User: How does this starting nanobody sit on its target, dUTP diphosphatase?

Target: MRPQRQYHNDAGFDLSTKMPVLIYPGEVIYVATGYYPDKHDIPDGSVGLVFARSSLSKKGLLLANSVGVIDAGYEGEVLVPLWNMSKDTPVVLEEHERIAQIVIVKLEGTSALYAQPPVQAGERGKGGFGSTGKVN

Starting nanobody: EVQLVESGGGLVQPGRSLTLSCAASGFISSSDLVGWYRQAPGKQRELVAAIKGGTINYADSVKGRFTISRDNAKNSIYLQMNSLRPEDTALYYCARERYGPDKVEAVWGQGTQVTVSS

Predicted complex (target, then binder):
Amino acid sequence: MRPQRQYHNDAGFDLSTKMPVLIYPGEVIYVATGYYPDKHDIPDGSVGLVFARSSLSKKGLLLANSVGVIDAGYEGEVLVPLWNMSKDTPVVLEEHERIAQIVIVKLEGTSALYAQPPVQAGERGKGGFGSTGKVN
Amino acid sequence: EVQLVESGGGLVQPGRSLTLSCAASGFISSSDLVGWYRQAPGKQRELVAAIKGGTINYADSVKGRFTISRDNAKNSIYLQMNSLRPEDTALYYCARERYGPDKVEAVWGQGTQVTVSS
């Protein structure tokens, strides 16, 4: 499902639920968006950043990972981990409800950090959420 | 593979009752959500009633009128709908949602139509 902007000058493109979701108090649920970036959506030298929409806080929901970092070359479904921070109130998200937004940002490619070789050779593919383990 | 088949829909007058049934073929874990969703014309599917982790949840619009129950021996889920209103008119789906560490996944029935008209 292709993300869309509400207005021409908006930086963010909406991500929506693929299906209805019930989130109990204290749960973290990895919400499917149906969005699979193609290679031109997040070009080399750029990153996708996933932010919560302001409406989530009104429902007592937060992004469990604070901000989603979607590397160039990621081919998997973009998941939005939502935490229900209320103590006693279940939250229902409707089908196709807008819950997050993705912003594409160009990396500062001249940083000396990028001169270091990566720990793993090759491309990320469909790996996500801890797929590279806890330590080197 | 779980398959879900709904039955019990029909045309009824406002204020009447119906019972929907959902026969499941296959295993449903006690930690899965099992429930009823509905879709009115031109609207998205919305939760009506669900059992998840032993707790029952109802949409505000149906609280006090609808009752969900589960019969593990018959592998069936029921929705007792009392005091039906025209706004309850919808296609009603039985669903099993699995909330795994990777993502939420669902299996849906084909739906059974409930029409409440004066």
């Amino acid at each position: 499902m292709r993300p869309q902007r509400q207005y021409h000058n908006d930086a963010g493109f909406d991500l929506s639920t693929k299906m209805p979701v019930l989130i109990y108090p204290g749960e973290v649920i990895y919400v499917a968006t149906g969005y699979y970036p193609d290679k031109h959506d997040i070009p080399d030298g750029s990153v996708g950043l996933v932010f919560a929409r302001s409406s989530l806080s009104k429902k007592g929901l937060l992004l469990a990972n604070s901000v989603g970092v979607i590397d160039a070359g990621y081919e998997g479904e973009v998941l939005v981990p939502l935490w229900n921070m209320s103590k006693d109130t279940p939250v229902v998200l409707e089908e196709h409800e807008r819950i997050a937004q993705i912003v594409i940002v160009k990396l500062e490619g001249t940083s000396a950090l990028y001169a270091q070789p990566p720990v793993q050779a090759g491309e990320r593919g469909k790996g996500g959420f801890g797929s590279t383990g806890k330590v080197n | 593979e779980v398959q879900l088949v709904e039955s019990g829909g029909g045309l009824v007058q406002p204020g009447r009752s119906l019972t929907l049934s959902c026969a499941a073929s296959g295993f449903i874990s006690s930690s899965d959500l099992v429930g009823w969703y509905r879709q009115a014309p031109g609207k998205q599917r919305e939760l009506v009633a669900a059992i998840k982790g032993g707790t029952i949840n109802y949409a505000d619009s149906v609280k006090g009128r609808f009752t969900i129950s589960r019969d593990n021996a018959k592998n069936s889920i029921y929705l007792q709908m009392n005091s039906l209103r025209p706004e309850d008119t919808a296609l009603y789906y039985c669903a099993r949602e699995r909330y795994g560490p990777d993502k939420v996944e669902a299996v849906w029935g084909q739906g059974t139509q409930v029409t409440v008209s004066s």

Expert: It gathers around the target's Met19 to Tyr24 stretch. The binder's CDR3 covers target Met19, Val21 and Ile29, while binder Leu33 and Asn57 meet target Leu22. CDR2 lies against target Tyr24, and framework Arg45 forms a salt bridge with target Glu95. Numbering is sequential along each chain, not by an antibody scheme.

All structures and binding changes here are computed, not measured. Each design is compared with the baseline, the best one so far.

User: Binder Thr55, in CDR2, rests against target Tyr24 and makes a backbone hydrogen bond to it. Is T55R expected to increase affinity?

Expert: Yes, an increase is expected, and T55R enters the baseline. Arginine keeps both interactions. Binder Lys52 gains contact with target Leu22, while binder Gln44 loses target Glu95. These small shifts do not clearly explain the gain.

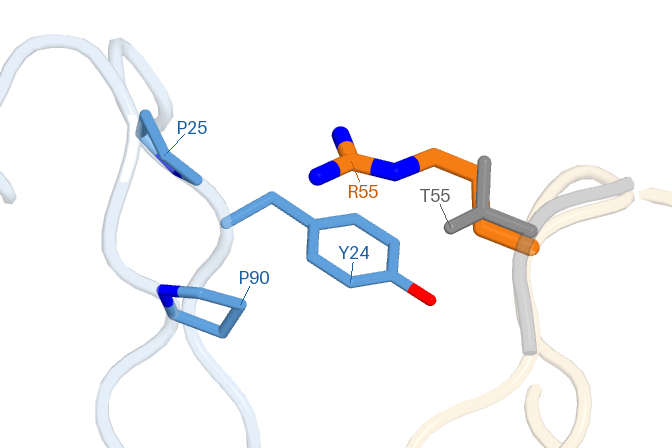
T55R beside target Tyr24, Pro25 and Pro90, with the old side chain gray, the new one orange and target residues blue. Here and below, any dashes link polar atoms that lie close in one sampled model; a bond that most other predictions lack is treated as absent in the text.

User: Binder Lys52, in CDR2, touches and hydrogen-bonds to target Leu22 and Tyr24, and forms a salt bridge with target Glu27. Does the binder attach better after K52F?

Expert: No, it is predicted to attach far less well, and no reliable pose emerges. Phenylalanine has neither a charge nor a side-chain hydrogen-bond donor, so losing the pairing with target Glu27 is a likely cause.

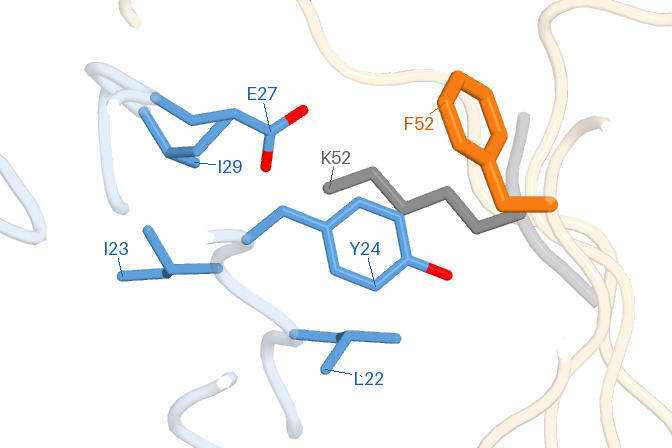
K52F laid onto the earlier pose, near target Leu22, Tyr24 and Glu27.

User: Binder Leu33, in CDR1, contacts target Leu22, and binder Arg55 lies against target Tyr24. Is the design with L33I and R55S a poorer binder than the baseline?

Expert: Yes, a far poorer one in the prediction, with its placement uncertain. Isoleucine branches closer to the backbone and serine offers less packing surface, so either mutation could be responsible.

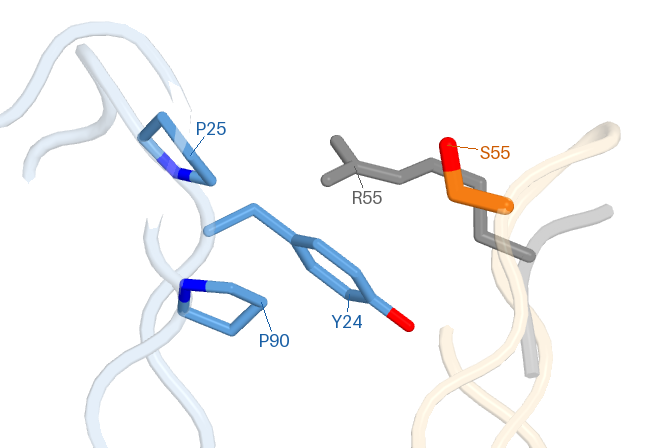
R55S with target Tyr24, Pro25 and Pro90.

User: Does L33F alone, at that same contact with target Leu22, bind more tightly or more loosely than the baseline?

Expert: More loosely, as modelled. The ring still meets target Leu22, but its neighbours shift: binder Lys52 loses its hold on that leucine, and binder Leu47 switches to it from target Val92. The bulkier ring may disturb the packing there.

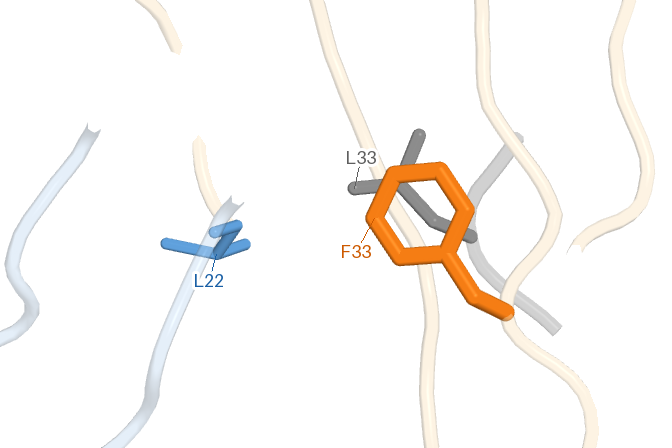
L33F beside target Leu22.

User: Binder Lys52 pairs with target Glu27 and, like binder Arg55, touches target Tyr24. Should I expect K52R with R55W to leave binding intact, or change it?

Expert: Expect a change for the worse, with no dependable pose. Position 52 stays positive, so that charge alone is apparently not enough. Arginine's broader tip or tryptophan's bulk may fit poorly.

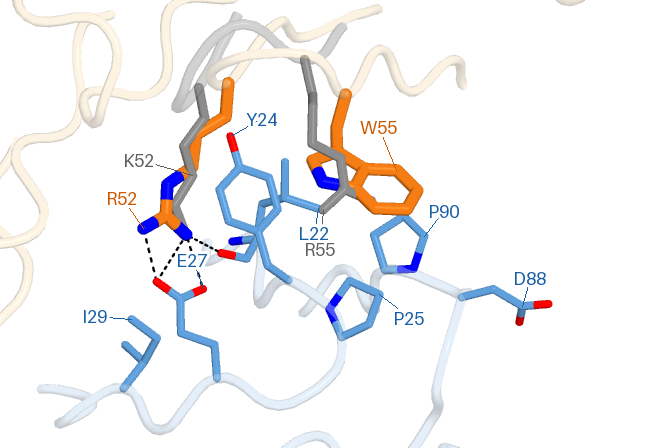
K52R and R55W near target Tyr24, Glu27 and Pro90.

User: Binder Asn57 touches target Leu22. Binder Lys103, in CDR3, pairs with target Glu77, contacts Leu79 and sits near the like-charged Lys18. Is N57P with K103R expected to increase affinity?

Expert: No, a large decrease is expected, and the new contacts are uncertain. Proline removes a backbone hydrogen-bond donor and may distort CDR2, though the milder K103R cannot be excluded.

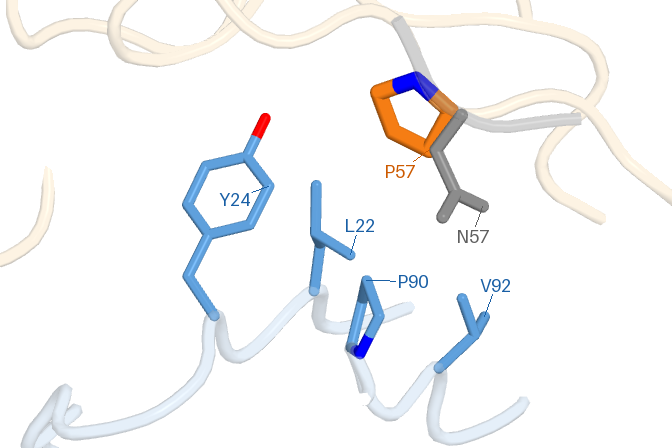
N57P among target Leu22, Tyr24, Pro90 and Val92.

User: Binder Val104 touches target Met19 and shares a backbone hydrogen bond with target Tyr30. Does the binder attach better after V104S plus K52V, which replaces the partner of target Glu27?

Expert: No, predicted attachment is much weaker, without a trustworthy pose. Valine cannot form the salt bridge, and serine offers methionine little nonpolar surface. The first loss echoes K52F, but the two effects are not separated.

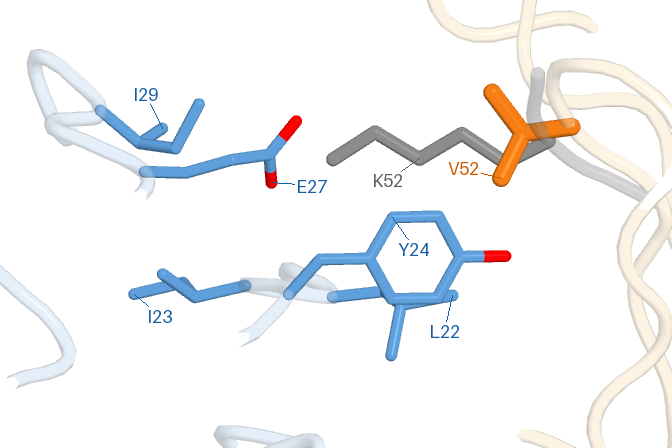
K52V laid onto the earlier pose, near target Leu22, Tyr24 and Glu27.

User: Binder Asp102, in CDR3, only grazes target Tyr30 and Leu79. Is the D102G design a poorer binder?

Expert: No, it is predicted to be about equivalent, so the baseline stays. Glycine brushes target Leu79 and binder Pro101 gains target Tyr30, while binder Lys52 and Tyr99 each lose a hydrogen bond. The aspartate probably contributes little.

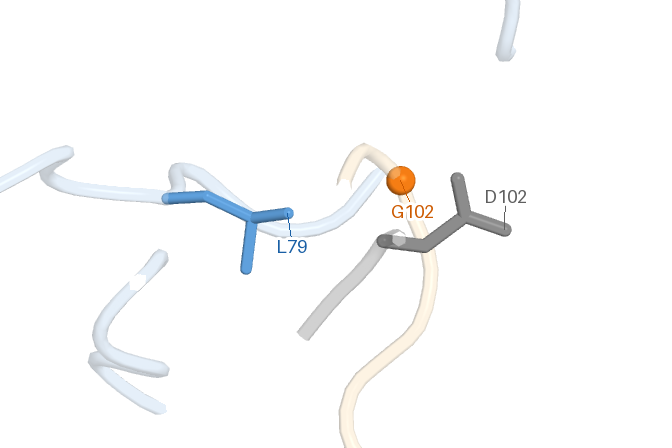
D102G beside target Leu79.

User: Binder Arg55 meets target Tyr24, and binder Ala106, in CDR3, meets target Met19. Does R55S with A106L bind more tightly or more loosely?

Expert: Far more loosely, by prediction, and no convincing pose emerges. Serine may give up useful packing, leucine may crowd the methionine, or both.

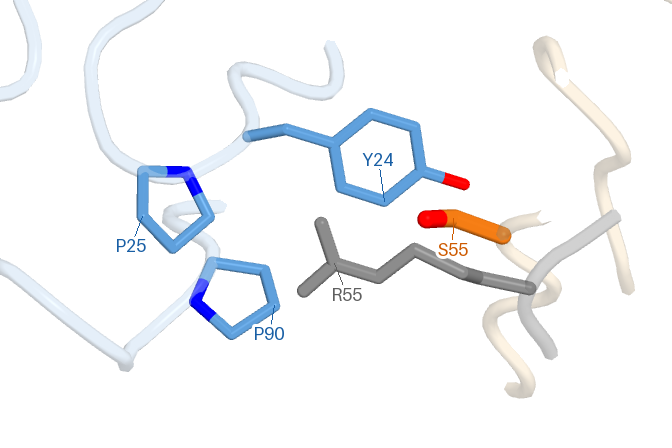
R55S near target Tyr24, Pro25 and Pro90.

User: Binder Val104 contacts target Met19 and Tyr30, while binder Glu105 just brushes that methionine. Should I expect V104E with E105Q to change binding?

Expert: Expect a change for the better, and both join T55R in the baseline. Binder Glu104 has no steady target contact, but Gln105 settles against target Ala32. Binder Pro101 gains target Tyr30 and binder Leu47 gains target Leu22, while binder Lys52 loses some contacts. The benefit may come from a resettled interface, with neither mutation isolated.

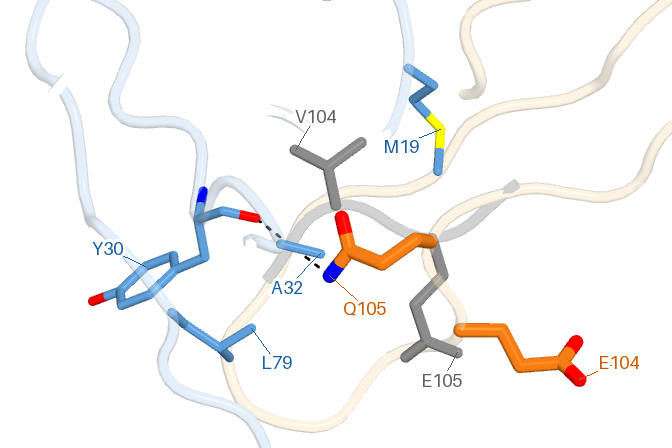
V104E and E105Q near target Met19, Tyr30 and Ala32, with the old binder laid onto the new pose.

User: Binder Asn57, in CDR2, touches only target Leu22. Is N57Y expected to increase affinity?

Expert: Yes, an increase is expected, and N57Y is carried forward. Tyrosine spans target Leu22, Pro90 and Val92, although binder Leu47 loses that valine. A broad ring probably covers this nonpolar patch better than a small polar amide.

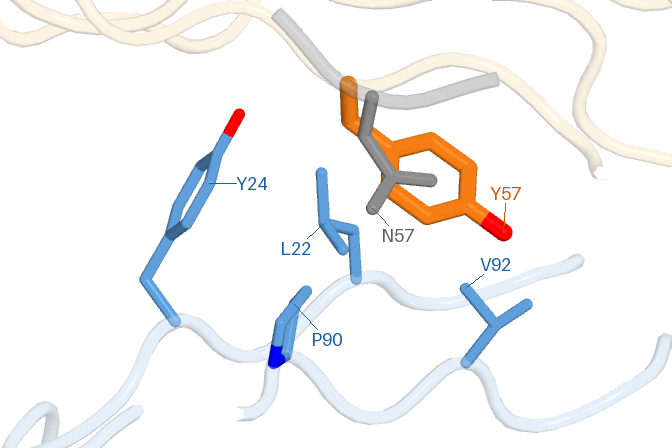
N57Y among target Leu22, Tyr24, Pro90 and Val92.

User: Binder Tyr99, in CDR3, lies against target Val21 and Ile29. Does the binder attach better after Y99M?

Expert: No, it is predicted to attach about as before, and the baseline stands. Methionine makes no steady target contact, which suggests that the tyrosine's packing is dispensable.

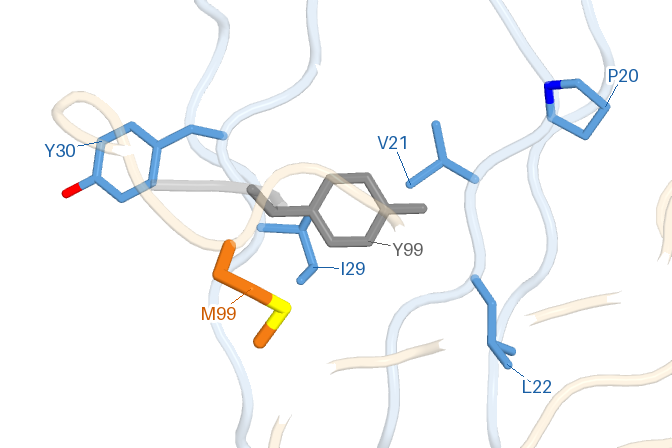
Y99M near target Val21, Leu22 and Ile29.

User: Binder Ile56 skims target Tyr24, and binder Tyr57 covers target Leu22, Pro90 and Val92. Is the design with I56L and Y57M a poorer binder?

Expert: Yes, it is computed to be much poorer, with no reliable placement. Flexible methionine may be a weak substitute for the flat ring, though I56L could also unsettle CDR2.

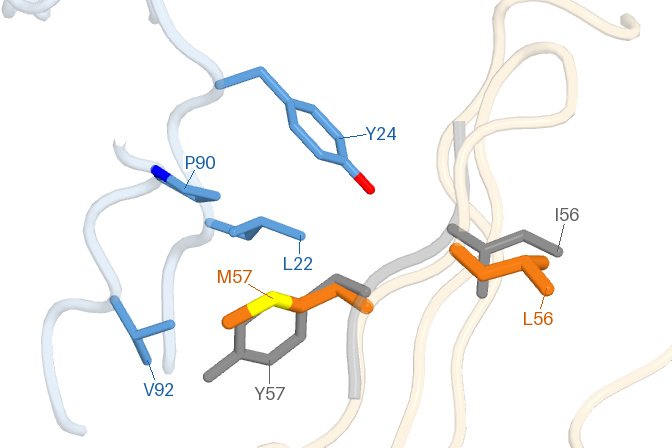
Y57M and I56L with target Leu22, Tyr24, Pro90 and Val92.

User: Binder Tyr99 contacts target Val21 and Ile29, and binder Gln105 now only grazes target Glu77. Does Y99T with Q105D bind more tightly or more loosely?

Expert: More tightly, as modelled, and both enter the baseline. Threonine only brushes target Val28 and Tyr30. Aspartate forms a salt bridge with target Lys18, despite lying near the like-charged target Glu77. Binder Glu97 gains contact with target Val21 and a hydrogen bond to the backbone of target Leu22. Either the new charge pair or room left by the tyrosine could help.

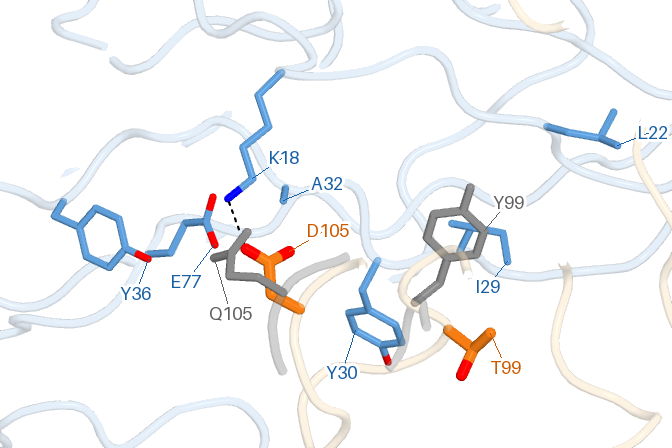
Q105D and Y99T near target Lys18, Ile29, Tyr30 and Glu77.

User: Binder Arg55 rests on target Tyr24, and binder Tyr57 on target Leu22 and Val92. Should I expect R55G with Y57L to leave binding intact?

Expert: No, expect a large change for the worse, with an uncertain pose. Both mutations remove side chains that were individually favorable, probably reducing the cover over target Leu22 and Tyr24.

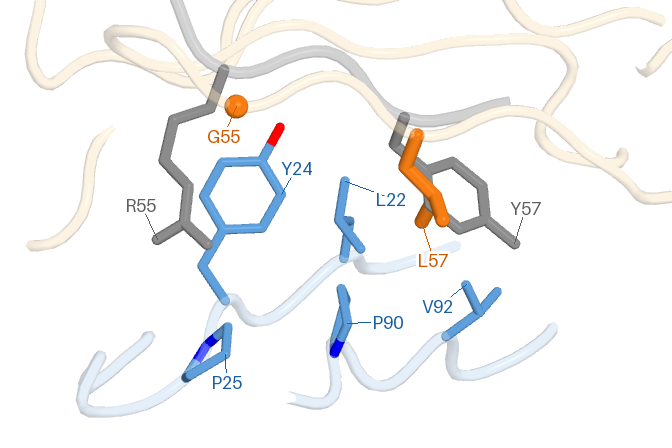
Y57L and R55G near target Leu22, Tyr24 and Val92.

User: Binder Ala106 sits against target Met19. Is A106L alone expected to increase affinity?

Expert: No, a large decrease is expected. Leucine still touches the methionine, but binder Arg45 loses its hydrogen bond to the backbone of target Lys18. Binder Leu47 and Glu97 also lose target Val92 and Val21, respectively. The larger side chain may wedge the surfaces apart.

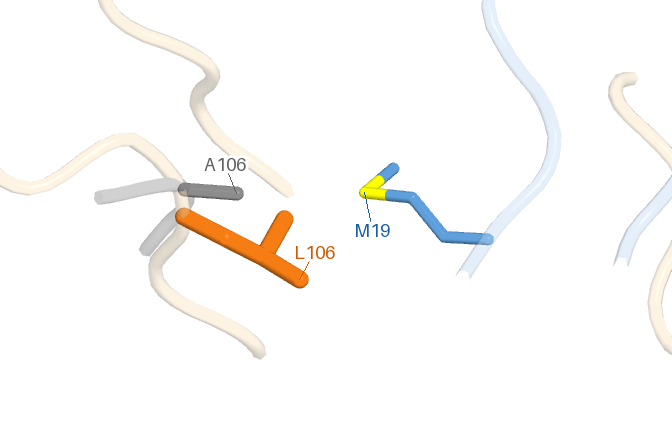
A106L beside target Met19.

User: Binder Glu97 contacts target Val21 and the Leu22 backbone, and binder Asp105 pairs with target Lys18. Does the binder attach better after E97D with D105P?

Expert: No, predicted attachment is about the same, so neither is kept. Binder Asp97 meets target Met19 instead, and proline has no steady target contact. The salt bridge thus seems dispensable, perhaps because repulsion from target Glu77 disappears with it.

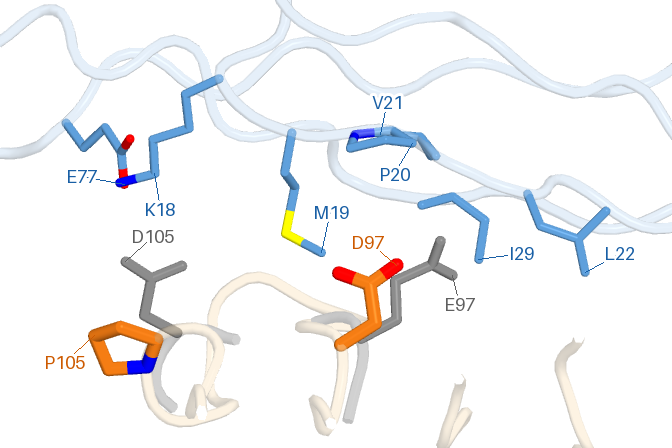
E97D and D105P near target Lys18, Met19, Val21 and Glu77.

User: Binder Leu33 contacts target Leu22, while binder Ala50, in CDR2, lightly touches target Leu22 and Tyr24. Is the design with L33I and A50W a poorer binder?

Expert: Yes, far poorer by prediction, with no dependable pose. There may be no room for tryptophan, but L33I also appeared in an earlier unfavorable pair and may contribute.

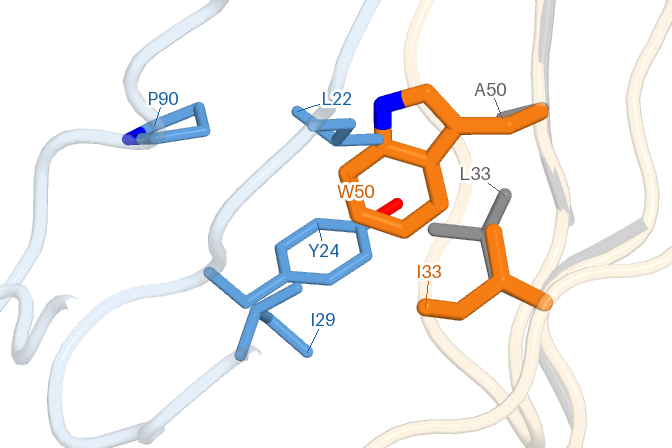
A50W and L33I laid onto the earlier pose, near target Leu22 and Tyr24.

User: Which design is best overall?

Expert: The one carrying T55R, N57Y, Y99T, V104E and E105D relative to the start, which it far surpasses in predicted binding. Its interface is modelled with confidence.

Final nanobody: EVQLVESGGGLVQPGRSLTLSCAASGFISSSDLVGWYRQAPGKQRELVAAIKGGRIYYADSVKGRFTISRDNAKNSIYLQMNSLRPEDTALYYCARERTGPDKEDAVWGQGTQVTVSS

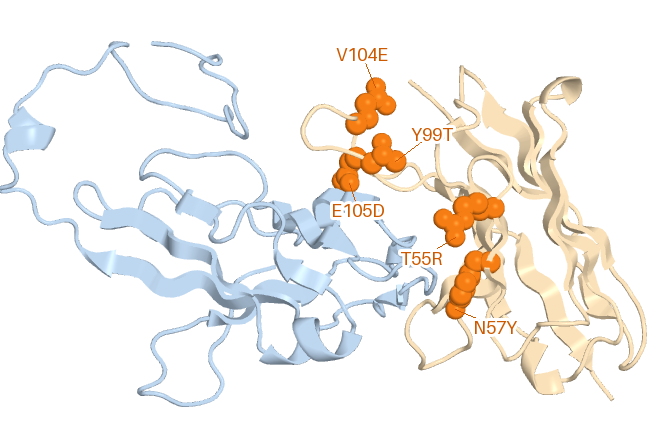
The whole final complex, with the target pale blue, the binder pale orange and side chains that differ from the start as orange spheres.

User: What does this target want from a binder?

Expert: The predictions favor close cover of the target's Met19 to Tyr24 stretch. On the binder, that means leucine at 33 and tyrosine at 57 around target Leu22, arginine at 55 against target Tyr24, and lysine at 52 paired with target Glu27. A small alanine at binder 106 suits target Met19. Framework Tyr37, Gln44, Arg45, Leu47 and Trp108 also line the interface, though no mutation tests them.

Binder positions 97, 99, 102, 104 and 105 appear more tolerant. The best design has Thr99, Glu104 and Asp105 there, but each arrived in a paired change.

The predictions disfavor extra bulk at binder 33 or 106 and replacement of Lys52. Less certainly, because the evidence comes from paired mutations, they also disfavor tryptophan at 50, very small residues at 55, and proline or an aliphatic side chain at 57.